Biochemist: The target is thioredoxin, with this sequence: MGQVLELTENNFDTEVLQSPVPVLVDFWAPWCGPCRMIAPVIEQLAQENPTGVKIGKVNVDDNQRLAAKYRIMSIPTILIFKNGEIVDTFIGVQSKQRLQEAIDRAKSPSQ

The starting binder is a nanobody, numbered sequentially along its chain: QVQLVESGGGLVQAGGSLRLSCAASGRTFIIADMGWFRQAPGKERESVAAIDWSDGDTHYADSVKGRFTISRDNSKNTVYLQMNSLKPEDTAVYYCAALARPRGNPNIYEIYWGQGTQVTVSS

Structural biologist: The structures and outcomes discussed here are a model's predictions, plausible but never checked by measurement.

Biochemist: The first design replaces D with E at position 52, in the binder's CDR2. What happens?

Structural biologist: It is predicted to impair binding. D52 forms a salt bridge with the target's R36, and E52 keeps it while also resting against that arginine. The contacts don't explain the loss, and the starting design remains the baseline.

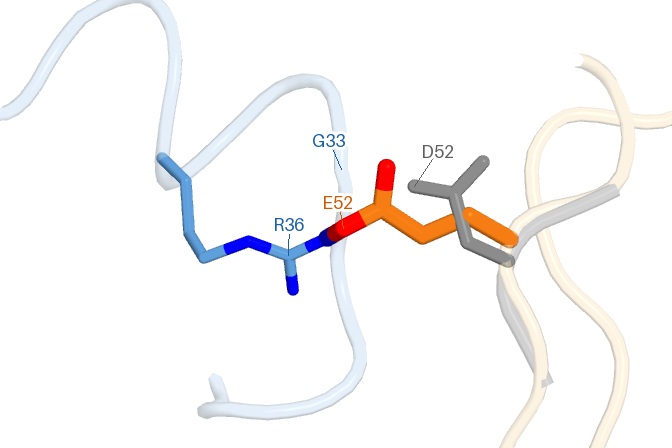
D to E at binder position 52 near target G33 and R36, with the old side chain gray, the new one orange and target residues blue. Here and below, any dashes link polar atoms that lie close in one sampled model; a bond that most other predictions lack is treated as absent in the text.

Biochemist: What about E to P at position 110, in CDR3?

Structural biologist: Predicted binding is severely impaired. E110 only grazes the target's M73 and S74, yet with proline the model finds no reliable docking. Binder residues 109 and 111 both form backbone hydrogen bonds to the target, so a rigid proline between them may distort that pairing.

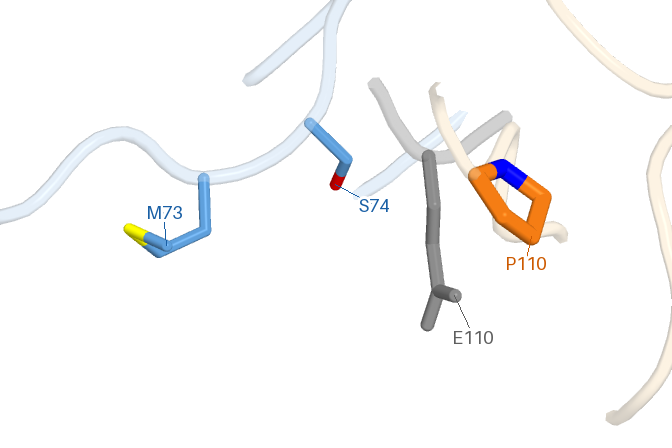
E to P at position 110, beside target M73 and S74.

Biochemist: And A to S at position 32, in CDR1?

Structural biologist: This is predicted to improve binding, and it becomes the baseline. Both residues lie against the target's P34. Serine adds a hydroxyl while staying small, but no new hydrogen bond to the target appears, so the source of the gain is unclear.

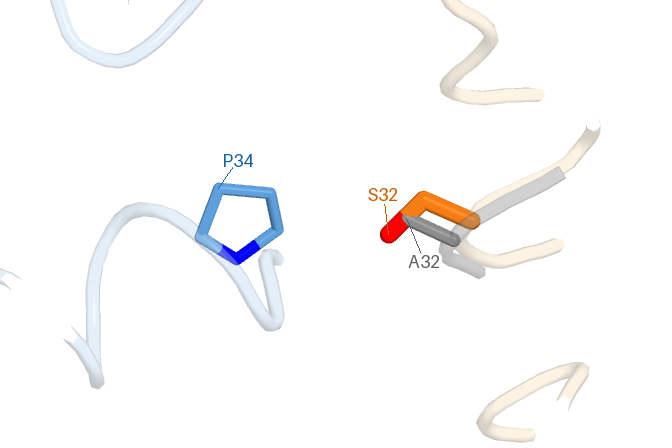
A to S at position 32, beside target P34.

Biochemist: How does E to R at position 110 fare?

Structural biologist: Predicted binding is essentially unchanged, so the baseline keeps E110. Arginine settles against the target's M73, which glutamate only brushes. Since reversing the charge matters so little, charge is probably not what this position supplies.

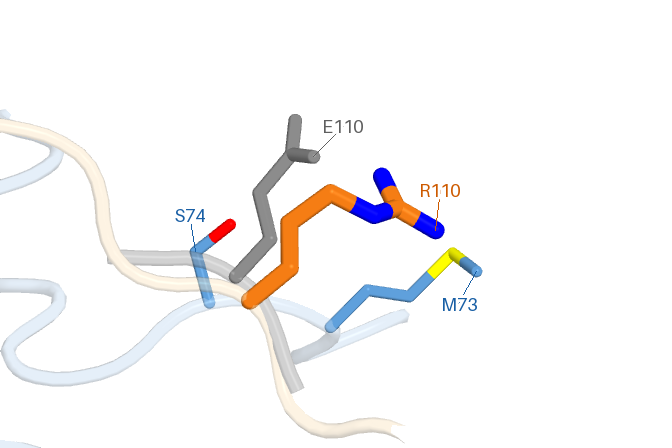
E to R at position 110, with target M73 and S74.

Biochemist: Suppose we combine D to H at position 33, in CDR1, with E to S at position 110.

Structural biologist: The pair is predicted to impair binding sharply. D33 sits against the target's W31 and C32 and hydrogen-bonds to the backbone of G33, whereas the new design has no dependable bound position. I suspect the bulkier histidine, since E110 contributes little contact, but this design cannot separate the two.

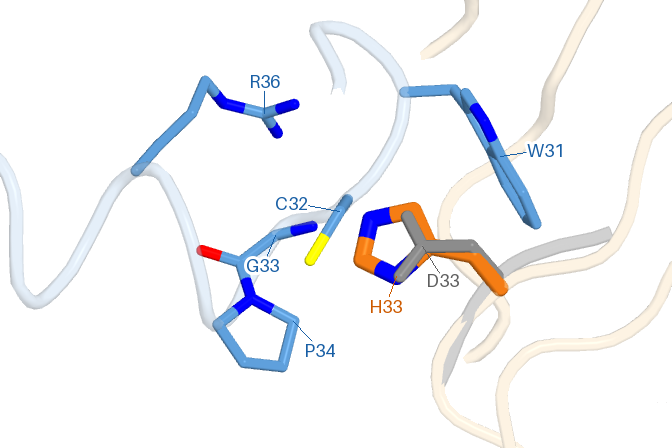
D to H at position 33, with target W31, C32, G33, P34 and R36.

Biochemist: What comes of L to W at position 99, in CDR3, together with E to Q at position 110?

Structural biologist: They are predicted to impair binding greatly. L99 nestles among the target's W31, C32, P34 and I75, and after the replacements no convincing complex forms. Tryptophan may overfill that hydrophobic spot, though a contribution from glutamine cannot be excluded.

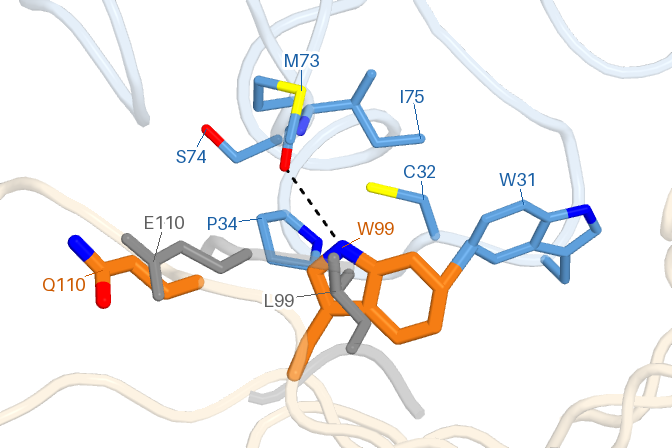
L to W at position 99 and E to Q at position 110, with target W31, C32, P34, M73, S74 and I75.

Biochemist: Take Y to F at position 109, in CDR3, along with E to R at position 110.

Structural biologist: Together they are predicted to improve binding, and both enter the baseline. Like tyrosine, F109 lies against the target's P34 and shares a backbone hydrogen bond with I75. R110 here only skims M73 and S74. Arginine alone made little difference, which points to the phenylalanine, perhaps because a ring without a hydroxyl suits this nonpolar surface.

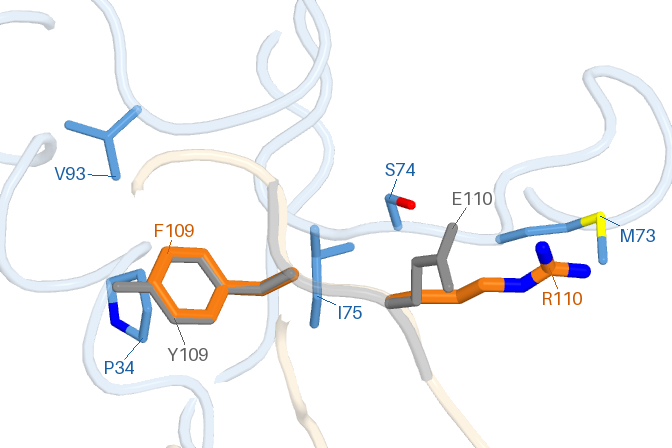
Y to F at position 109 and E to R at position 110, with target P34, M73, S74, I75 and V93.

Biochemist: What does L to R at position 99 do?

Structural biologist: It is predicted to impair binding heavily. Leucine's contacts with the target's W31, C32, P34 and I75 give way to an uncertain placement of the binder. Burying a long, charged side chain among those residues is probably costly.

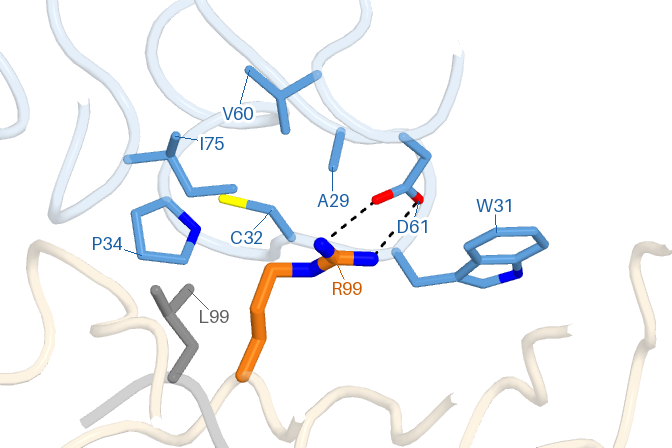
L to R at position 99, with target A29, W31, C32, P34, V60, D61 and I75.

Biochemist: And H to E at position 59, in CDR2?

Structural biologist: Predicted binding hardly moves, and the baseline keeps histidine. H59 makes glancing contact with the target's R36, while E59 brushes P30 and W31 instead and gains no salt bridge. The position seems peripheral.

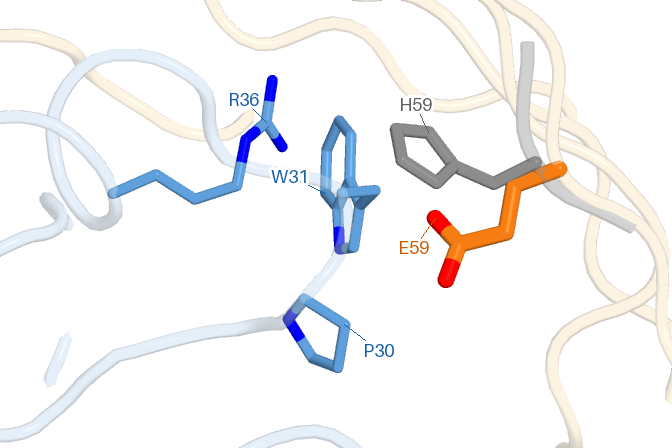
H to E at position 59, with target P30, W31 and R36.

Biochemist: How about D to M at position 33?

Structural biologist: A large impairment of binding is predicted. Methionine still touches the target's W31 but loses the contact with C32 and the hydrogen bond to the G33 backbone. The binder's D52 also loses its salt bridge to the target's R36, suggesting that D33 helps hold the neighbouring interface in place.

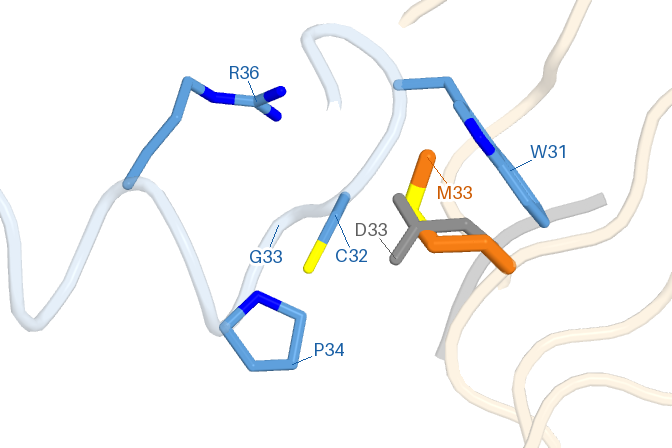
D to M at position 33, with target W31, C32, G33, P34 and R36.

Biochemist: What is the effect of P to S at position 102, in CDR3?

Structural biologist: The replacement is predicted to improve binding and joins the baseline. Neither residue makes lasting contact with the target, so contacts offer no explanation. Possibly the more flexible serine lets the loop settle more comfortably.

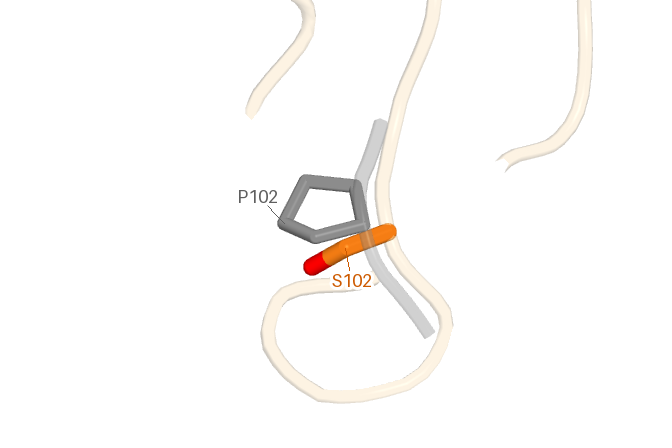
P to S at position 102, with no target residue close enough to be drawn.

Biochemist: What happens with D to E at position 33?

Structural biologist: Binding is predicted to be strongly impaired. Glutamate retains the charge, the contacts with the target's W31 and C32, and the hydrogen bond to G33, so the contacts don't reveal why. Taken with the methionine result and, less directly, the histidine one, it suggests that this spot has room for only a short side chain.

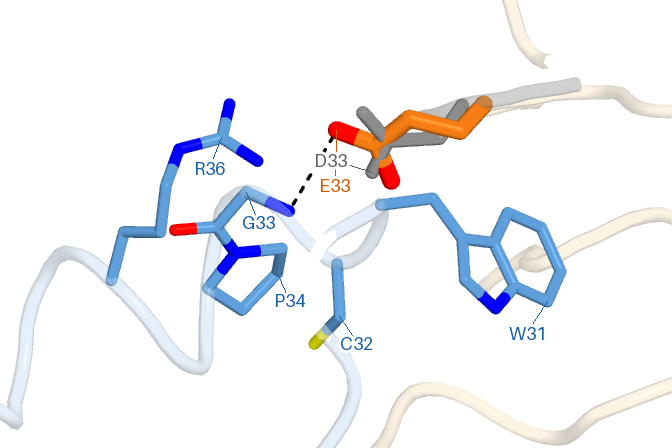
D to E at position 33, with target W31, C32, G33, P34 and R36.

Biochemist: And L to W at position 99 on its own?

Structural biologist: That is predicted to impair binding drastically. Leucine's fit against the target's W31, C32, P34 and I75 is again replaced by unreliable docking. Tryptophan alone is therefore enough on this baseline, and probably explains the earlier result with Q110.

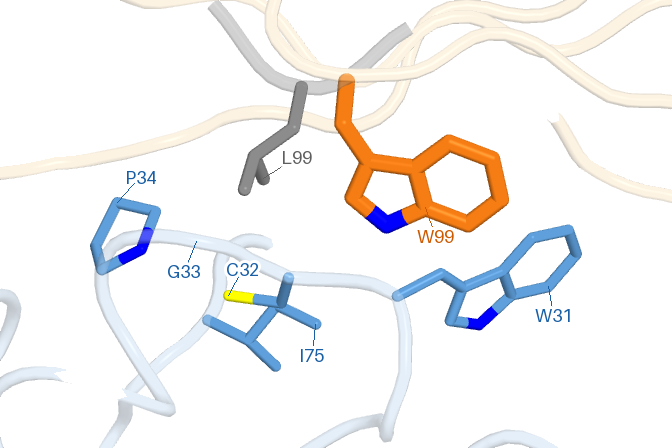
L to W at position 99, with target W31, C32, G33, P34 and I75.

Biochemist: How does L to M at position 99 compare with the baseline?

Structural biologist: It too is predicted to impair binding severely. Methionine is hydrophobic and close to leucine in size, yet the model cannot place the binder with confidence. Considering all three replacements here, the hollow beside the target's W31 and I75 seems to need leucine's compact, branched shape.

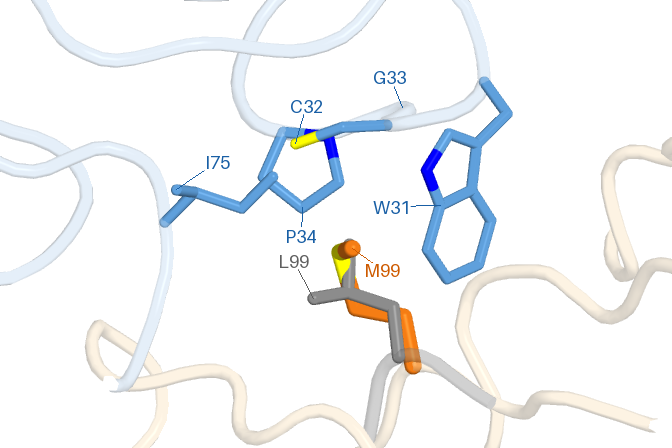
L to M at position 99, with target W31, C32, G33, P34 and I75.

Biochemist: What about F to M at position 109?

Structural biologist: The prediction is a major impairment of binding. F109 covers the target's P34 and pairs its backbone with I75, while M109 yields no trustworthy complex. Tyrosine and phenylalanine both hold these contacts, so a flat aromatic ring against the proline probably anchors this stretch.

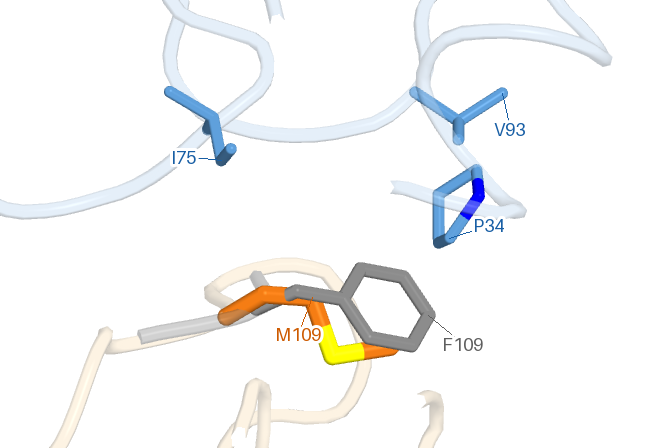
F to M at position 109, with target P34, I75 and V93.

Biochemist: And N to Y at position 107 with I to Y at position 108, both in CDR3?

Structural biologist: These are predicted to impair binding greatly. Y107 keeps asparagine's backbone hydrogen bond to the target's V93 and also leans on that residue. Y108 keeps isoleucine's contact with I91 and reaches S74. The added contacts don't account for the loss. Two large rings may strain the loop, but neither can be singled out.

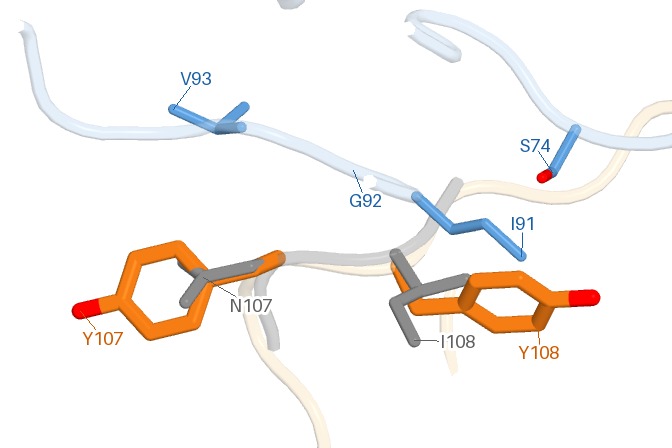
N to Y at position 107 and I to Y at position 108, with target S74, I91, G92 and V93.

Biochemist: Which design is best overall?

Structural biologist: The one carrying A to S at position 32, P to S at position 102, Y to F at position 109 and E to R at position 110. Together they are predicted to improve binding greatly over the start, with a confidently modelled interface.

Its sequence is: QVQLVESGGGLVQAGGSLRLSCAASGRTFIISDMGWFRQAPGKERESVAAIDWSDGDTHYADSVKGRFTISRDNSKNTVYLQMNSLKPEDTAVYYCAALARSRGNPNIFRIYWGQGTQVTVSS

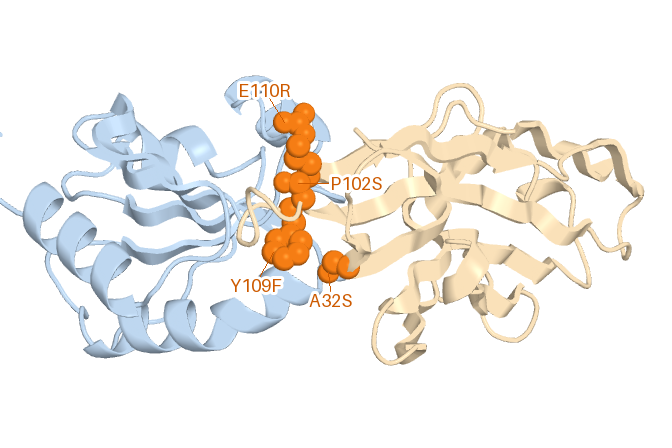
The whole final complex, with the target pale blue, the binder pale orange and side chains that differ from the start as orange spheres.

Biochemist: So what does thioredoxin want from a binder?

Structural biologist: The predictions favor a close fit around the target's W31, C32, P34 and I75. On the binder, that means leucine at 99, an aromatic ring at 109, preferably phenylalanine, and a short aspartate at 33 to reach the backbone of the target's G33. Serine is favored at 32 and, away from the interface, at 102, while aspartate beats glutamate at 52 opposite the target's R36.

Binder residues 107, 109 and 111 form backbone hydrogen bonds with the target's V93, I75 and M73, respectively. The binder's F37, A50, A97 and I111 help surround the target's W31, and its E44 and R45 engage R65 and Q64, though these remain untested.

The predictions argue against longer side chains at 33, tryptophan, arginine or methionine at 99, methionine at 109, paired tyrosines at 107 and 108, and proline at 110, even though that position tolerates either charge. They favor small refinements that preserve the existing fit over added bulk.